The target was a DUF1330 domain-containing protein from Pelistega ratti, and the sequence modelled may be one domain of it. The binder was a nanobody, a single antibody domain that meets its target mainly through three loops, CDR1, CDR2 and CDR3. Residues are numbered sequentially along each chain, not by an antibody scheme.

Target sequence: MAAYIVMHIEVSNPAQYEQYKVLSSLAMKAHDAKILVRGGEEIVLEGESLKRTVIMEFPSVKAAQSFYHSSQYRRARNVREGAAKVDMCIIQGI

Starting nanobody: QVQLVESGGGLVQAGGSLRLSCAASGFTLSDFITYWYRQAPGKEREWVAAISNRVDVTRYADSVKGRFTISRDNAKNTVYLQMNSLKPEDTAVYYCNVEDDGDTGDDREYWGQGTQVTVSA

Co-folded model of the target and the binder:
Amino acid sequence: MAAYIVMHIEVSNPAQYEQYKVLSSLAMKAHDAKILVRGGEEIVLEGESLKRTVIMEFPSVKAAQSFYHSSQYRRARNVREGAAKVDMCIIQGI
Amino acid sequence: QVQLVESGGGLVQAGGSLRLSCAASGFTLSDFITYWYRQAPGKEREWVAAISNRVDVTRYADSVKGRFTISRDNAKNTVYLQMNSLKPEDTAVYYCNVEDDGDTGDDREYWGQGTQVTVSA
């Protein structure tokens, strides 16, 4: 059963956020993350914009957890600090 | 129509230098994050270096820090990997990889065919 990481990101420091993207992409590759959405065009149907959305697919919840807690992604998270407001979760797929 | 072509590989003695090129056609390279990877015989492909899109932030694997330098020439639509103080363990096929960050609404990734680097003792 696939699992998904869903992120909504409001970027406040674009230059610092670009540094995060280099490191996060490396972490995604190291953990076989399949990127389904990365900053794609948003059409708001109800409510407010969710800003930048990233959706990644993993083979399991455990794989998604391993990615999030990995040394590679911790380095990316450290670089992101102060550059964006992030809401991020793992969702079990069907 | 879209191509990444690596060049500059070859045979070099330990301690020597090579400069690899990754030339792009069919797209603007500075819109993409560019990576160099390498794969030695019998090993998994490993990341070597990266340069960010639009902003020249560079990152390196620990095994090559201080010896390798990644750079970009936007006028030539080309990324380089300057490899100095080469060691036999640097022997591998080197691949250029580019990945856009979705700003254009598409999530595109391209790989080159690879260029062989052989470092003799």

In its modelled pose, the starting design sat against a helical stretch of the target running from Glu18 to Lys29, and reached across to strand residues Arg38 and Arg52 and the loop at Gly39 to Glu41. CDR1 supplied Ile33, which packed on Lys21 and Val22, and Tyr35, which packed on Leu26 and Lys29. From CDR2, Val57 lay on Gln19 and Arg59 on Val22 and Leu23. CDR3 was strongly acidic: Glu99, Asp101, Asp103, Asp107 and Glu109 formed salt bridges with the target's Lys21, Lys29, Arg38 and Arg52. Two of those acids, Asp101 and Asp103, also lay close to the target's Glu18, a like charge. Structures and effects alike were computed, not measured: each effect reported here rests on how a structure prediction model scored the interface.

The first variant carried Ser52Asp/Gly102Glu, and it was a poorer predicted binder than the starting design, which stayed the template. Ser52 in CDR2 had made slight contact with the target's Val22, and Gly102 in CDR3 had lightly touched Arg38, Gly39 and Gly40. The model could not place the variant with confidence, so its new contacts are unknown. One possible reason is that bulky, charged Glu102 fitted poorly where glycine had lain close to the target.

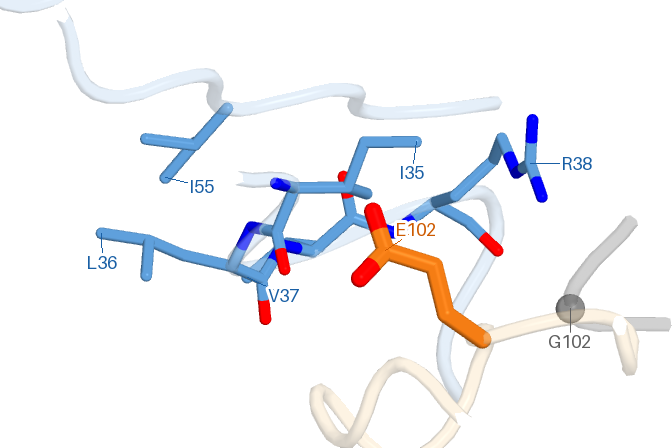
Gly102Glu is shown in close-up on the earlier design's pose, with the old side chain gray, the new one orange and target residues including Arg38 and Val37 blue. Here and below, any dashes link polar atoms that lie close in one sampled model; only those that persist from model to model count as bonds in the text.

Tyr35Pro/Asp103Phe came next, and the predicted effect was negative; the template was unchanged. Tyr35 had packed on the target's Leu26 and Lys29, while Asp103 had held a salt bridge with Arg52 despite lying near Glu18. Again the model gave no trustworthy placement. The pair removed an aromatic ring and an acid that had both been in use, which probably contributed, though the two losses cannot be separated.

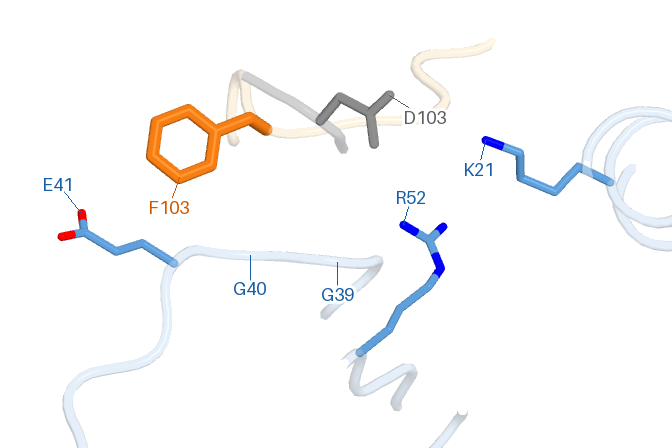
Asp103Phe is laid onto the earlier design's pose, near target residues Lys21, Glu41 and Arg52.

The variant Asp103Pro/Asp106Gly was more likely to bind, by the model, and became the template. Pro103 gave up the salt bridge with the target's Arg52 and instead made a backbone-to-backbone hydrogen bond with Glu41. Position 106 had no steady contact before or after. Elsewhere, Tyr35 gained a hydrogen bond to Ser25, and Asp101 formed a salt bridge with Arg52 and was no longer close to Glu18. Removing an acid near Glu18 may have eased repulsion, but the pair was not split, so neither substitution can claim the gain.

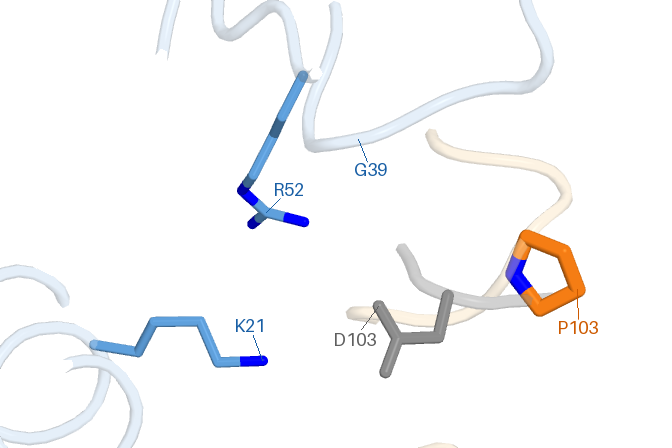
Asp103Pro is seen beside target residues Lys21, Gly39 and Arg52.

Asn53Ser/Pro103Asp returned the acid to position 103 while changing CDR2, and it left the prediction essentially level, so the template kept Asn53 and Pro103. Ser53 made a hydrogen bond to the target's Glu18, where Asn53 had only grazed Glu18 and Lys21. Asp103 formed salt bridges with Lys21 and Arg52 but again sat near Glu18. Tyr35 lost its hydrogen bond to Ser25, and Asp101 lost its salt bridge with Arg52. These gains and losses may simply have offset one another.

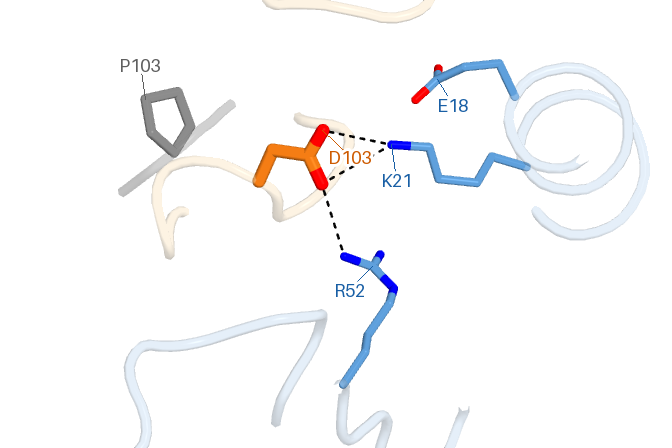
Pro103Asp is drawn on the new pose with the old binder laid over it, near target residues Glu18, Lys21 and Arg52.

With Ile33Val/Gly106Asp, the variant ranked far lower than the template, which was retained. Ile33 had been in light contact with the target's Lys21, Val22 and Ser25, and Gly106 had no steady contact. No confident placement emerged. Valine is smaller than isoleucine and would fill less space against the helix, but Asp106 arrived at the same time, so the cause stays open.

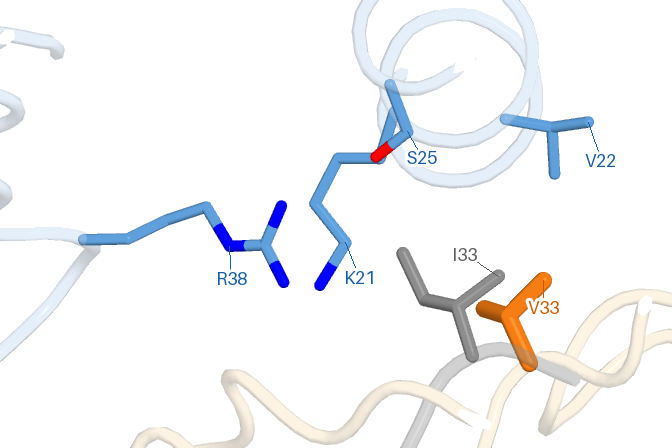
Ile33Val is pictured near target residues Lys21, Val22, Ser25 and Arg38.

Gly102Leu/Gly105Leu was a predicted loss, and the template stood. Both glycines lay in CDR3 and lightly touched the target's Arg38, with Gly102 also near Gly39 and Gly105 near Gly40. The model was unsure where the variant sat. Two larger, greasy side chains may have suited this polar, basic patch poorly.

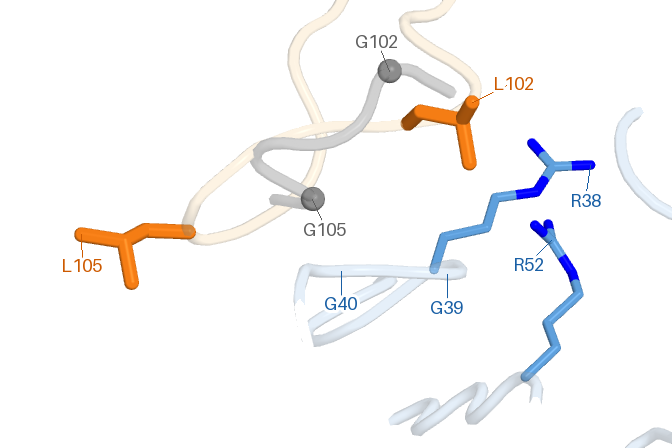
Gly102Leu and Gly105Leu are shown together, with target residues Arg38, Gly39, Gly40 and Arg52.

A single substitution followed, Asn97Lys, and it brought a large predicted loss; the template kept Asn97. This CDR3 asparagine had made a hydrogen bond to the target's Lys29. The variant had no reliable pose, but a lysine facing Lys29 would set two positive charges against each other, which is a likely reason for the drop.

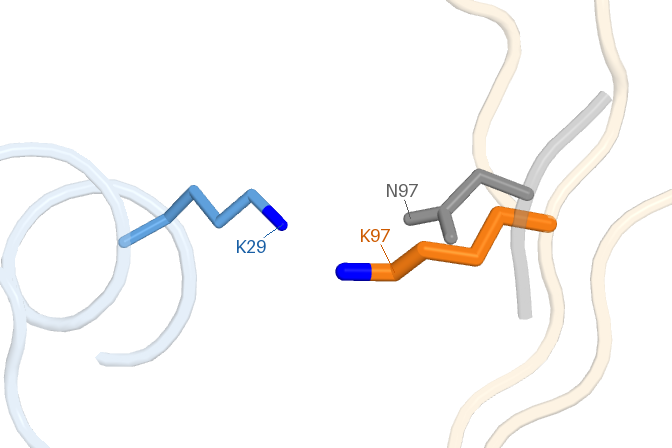
Asn97Lys is viewed beside the target's Lys29.

Asp31Thr, also made alone, was a far better predicted binder and became the new template. Residue 31, in CDR1, had no steady contact with the target as either aspartate or threonine. The pose shifted, however: Ile33 now packed on Glu18 and Val22, and Tyr35 packed on Val22. In exchange, Tyr35 lost its hydrogen bond to Ser25, Asn97 its hydrogen bond to Lys29, and Arg59 its packing on Val22. The substitution earned the gain, but the contacts do not show how it acted.

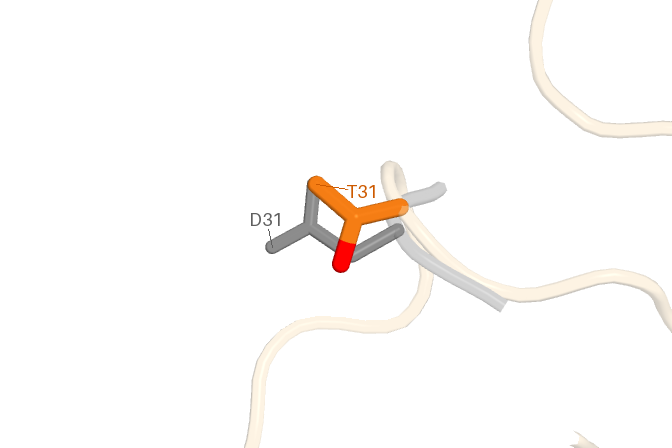
Asp31Thr is shown on the new pose with the old binder laid over it, where no target residue is close enough to be drawn.

Tyr35Phe/Asp107Glu was less likely to bind, by the model, and was not carried forward. In the new template Asp107 had become a hub of CDR3, with salt bridges to the target's Lys21, Arg38 and Arg52. Glu107 kept the charge but only grazed Ile35 and Leu36. Phe35 still packed on Leu26, and on Ser25 in place of Val22, while Ile33 lost its packing on Glu18 and Val22. The loss of the salt bridges at position 107 is the plainest likely cause, though Tyr35Phe may have added to it.

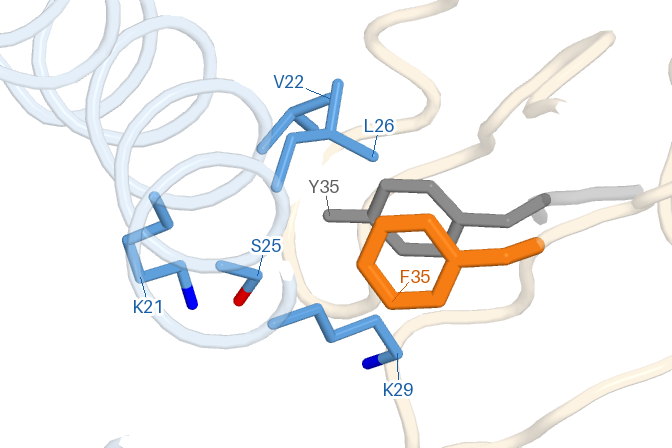
Tyr35Phe is seen against target residues Val22, Ser25, Leu26 and Lys29, with Lys21 nearby.

Asn53Lys/Asp107Tyr produced no real predicted change, and the template stayed as it was. Lys53 formed a salt bridge with the target's Glu18 and packed on it, though it also lay near Lys21, a like charge. Tyr107 gave up all the salt bridges of Asp107 and packed on Ile35 and Arg38 instead. Asn97 regained its hydrogen bond to Lys29, and Glu99 a salt bridge with the same residue. The new attractions may have balanced those that were lost.

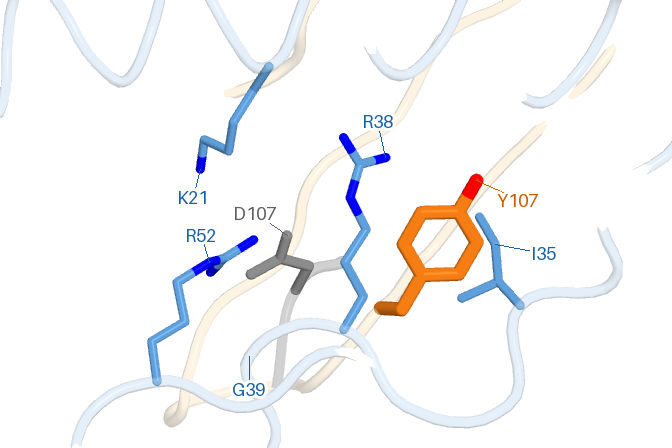
Asp107Tyr, from the variant that also carried Asn53Lys, is shown near target residues Lys21, Ile35, Arg38 and Arg52.

For Arg54Ser the predicted effect was strongly negative, so Arg54 stayed in the template. This CDR2 arginine had packed on the target's Pro14, Ala15 and Glu18, with a backbone hydrogen bond to Glu18. Ser54 kept only a hydrogen bond to Glu18, and Ile33 lost its packing on Glu18 and Val22. A small, neutral serine could replace neither the reach of arginine nor its positive charge beside Glu18, which probably accounts for much of the loss.

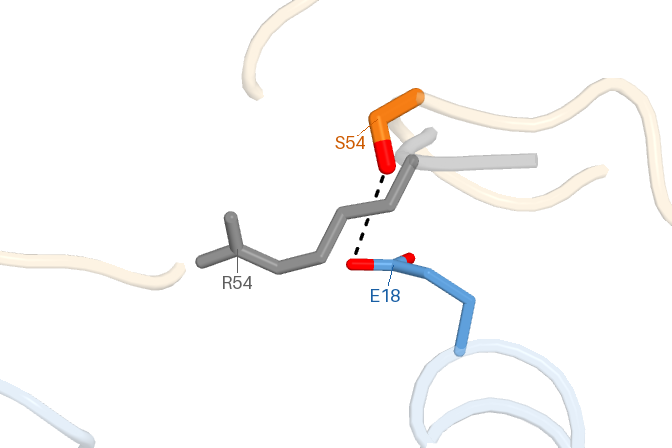
Arg54Ser is drawn on the new pose with the old binder laid over it, beside the target's Glu18.

Glu99Gln/Gly106His ranked far below the template, which was kept. Glu99 had joined a hydrogen bond to the target's Ser25 with a salt bridge to Arg38, and Gly106 had made a backbone-to-backbone hydrogen bond with Gly39. The variant could not be placed confidently. Glutamine has nearly the shape of glutamate but no charge, so a lost salt bridge is a reasonable suspect, with His106 a possible second.

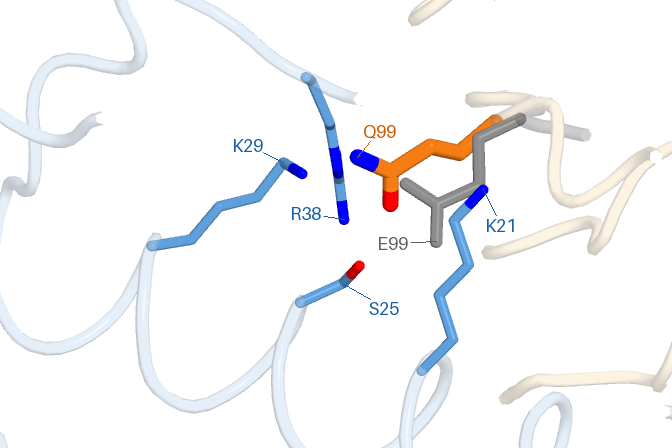
Glu99Gln is laid onto the earlier design's pose, near target residues Lys21, Ser25, Lys29 and Arg38.

Asn53Glu/Asp101Ser was a much poorer predicted binder, and the template did not change. Glu53 gained a salt bridge with the target's Lys21 but was pressed against Glu18, a like charge. Ser101 only grazed Lys21, where Asp101 had lightly touched both Lys21 and Arg52. Added repulsion at Glu18, together with an acid lost near basic residues, fits the result, but the shares cannot be divided.

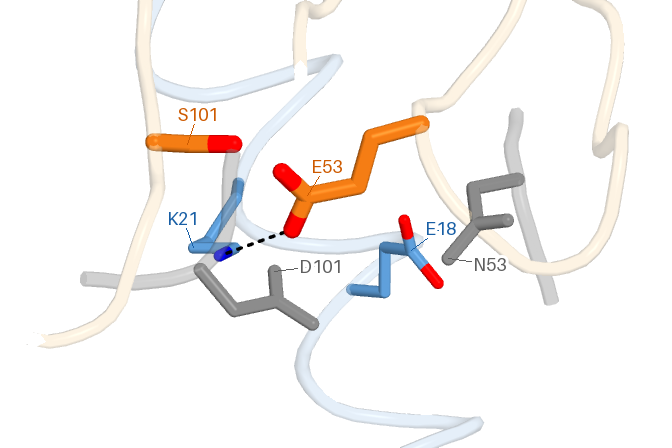
Asn53Glu and Asp101Ser are shown with target residues Glu18 and Lys21.

Asp107Tyr was then made by itself, and the model predicted a large loss; Asp107 remained in the template. As before, Tyr107 packed on the target's Ile35 and Arg38 in place of three salt bridges. Tyr35 gained a hydrogen bond to Ser25, and Asn97 and Glu99 renewed their links to Lys29, yet these did not make up the difference. The lost negative charge is the likely reason. Since the same tyrosine had been neutral alongside Lys53, that lysine appeared to compensate, perhaps through its salt bridge with Glu18.

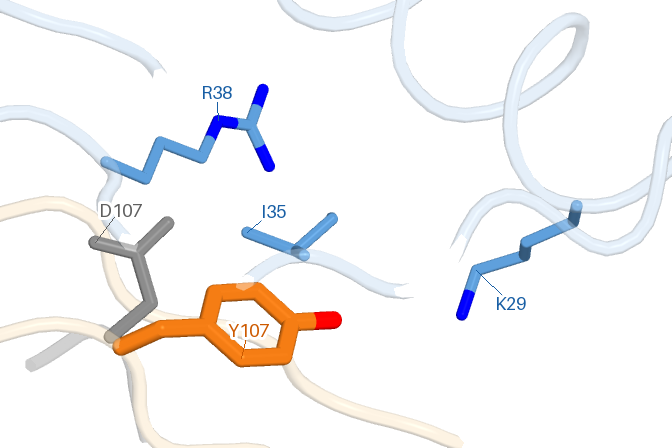
Asp107Tyr, made alone, appears on the new pose with the old binder laid over it, near target residues Lys29, Ile35 and Arg38.

Phe32Tyr, in CDR1, ranked far lower, and the template held. Phe32 had no steady contact with the target, and the variant had no confident pose. The contacts do not explain the result; the added hydroxyl may have disturbed the loop itself.

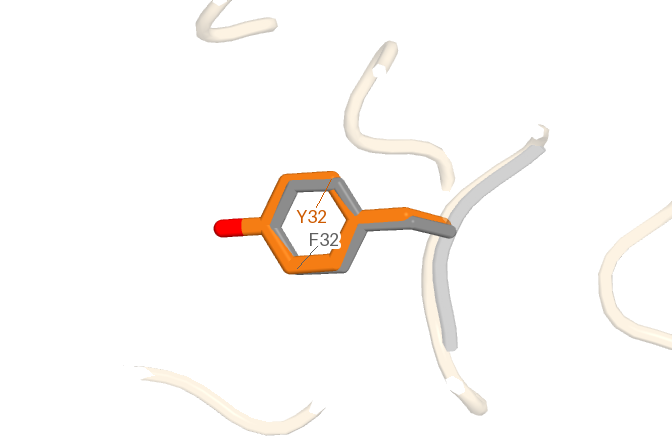
Phe32Tyr is laid onto the earlier design's pose, with no target residue close enough to be drawn.

Ser30Gly was likewise a large predicted loss, leaving the template in place. Residue 30 touched nothing steadily before or after, but its neighbors moved: Ile33 lost its packing on the target's Glu18, and Tyr35 its packing on Val22. Glycine is more flexible than serine, so a looser CDR1 is one possible reason.

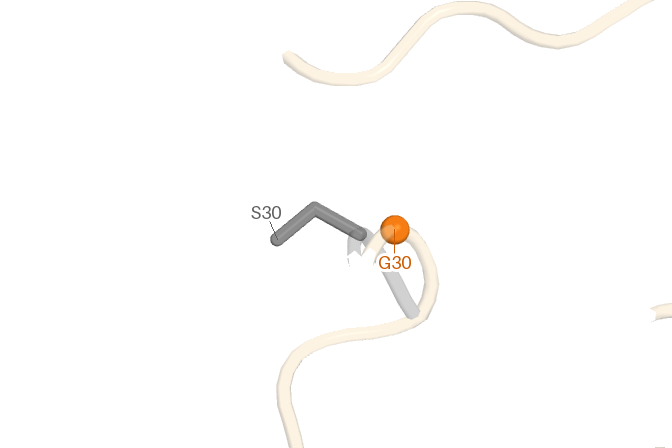
Ser30Gly is shown on the new pose with the old binder laid over it, with no target residue close enough to be drawn.

Ile33Asp/Asp107Tyr was a predicted gain and became the template. Asp33 still packed on the target's Val22 but lay close to Glu18, a like charge. Tyr107 packed on Ile35 and Arg38, as it had before. Asn97 and Glu99 again bonded with Lys29, and Asp101 now packed on Arg38. Because Asp107Tyr alone had been so unfavorable, Ile33Asp evidently made the difference in its company, but the contacts do not clearly show why, and Ile33Asp was never tried alone.

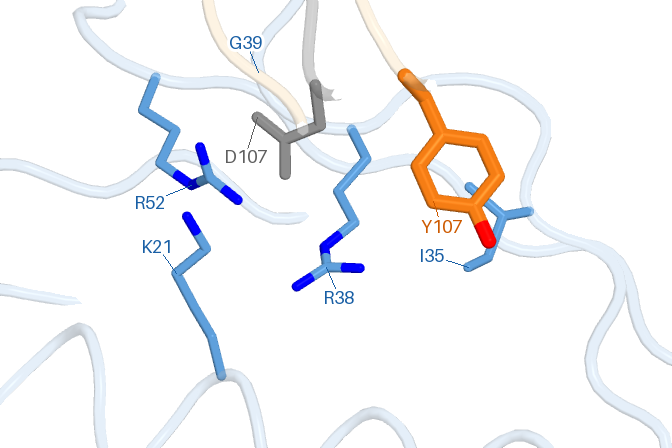
Asp107Tyr, from the variant that also carried Ile33Asp, is shown near target residues Lys21, Ile35, Arg38, Gly39 and Arg52.

That variant was the best design overall, with a large predicted gain over the starting nanobody. It differed from the start by Asp31Thr, Ile33Asp, Asp103Pro, Asp106Gly and Asp107Tyr.

Best design: QVQLVESGGGLVQAGGSLRLSCAASGFTLSTFDTYWYRQAPGKEREWVAAISNRVDVTRYADSVKGRFTISRDNAKNTVYLQMNSLKPEDTAVYYCNVEDDGPTGGYREYWGQGTQVTVSA

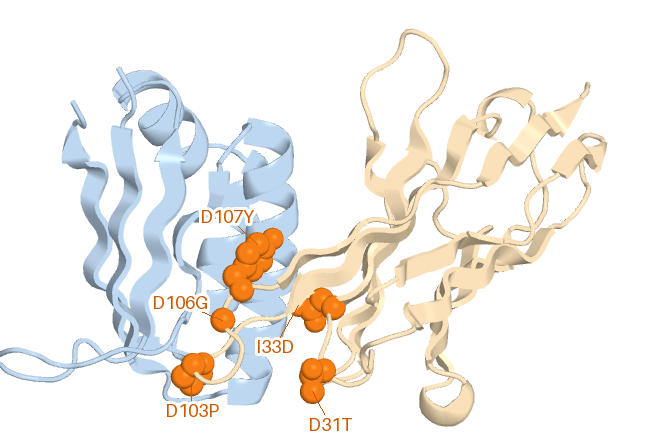
The whole complex is shown with the target pale blue, the binder pale orange and the side chains that differ from the start as orange spheres.

The predictions favored a binder that answered this target's charges. Its basic residues, Lys21, Lys29, Arg38 and Arg52, called for acids in CDR3. In the best design, Glu99, Asp101 and Glu109 filled that role; variants that neutralized Glu99 or Asp101 fell sharply, though each carried a second substitution. Position 97 suited a neutral, polar asparagine, and lysine there was to be avoided. The target's Glu18 wanted a positive partner: Arg54 was best kept, and Lys53 seemed to help when Tyr107 was present, whereas Glu53 came with a large loss. Asp33 was an exception, tolerated near Glu18 for reasons not resolved.

Against the helix, Tyr35 packed on Val22, Ser25 and Leu26; proline and phenylalanine there both came with losses, each alongside another substitution. At position 107 the context decided: aspartate was much better than tyrosine when only that residue changed, but tyrosine belonged to the best design once Asp33 was present. Glycines 102 and 105 were best left small. Gly106 also looked worth keeping, since both variants that replaced it fell far, though never alone. Pro103 was part of a gain, but a return to aspartate, made with Asn53Ser, cost nothing, so its own value is uncertain.

CDR1 residues that did not touch the target still mattered. Thr31 brought a large predicted gain, while Ser30Gly and Phe32Tyr brought large losses, so the predictions favor keeping Ser30, Thr31 and Phe32 together. Testing Ile33Asp alone, and Asn53Lys in the best design, would settle two of the open questions within the model; only experiment can show whether any of these designs binds.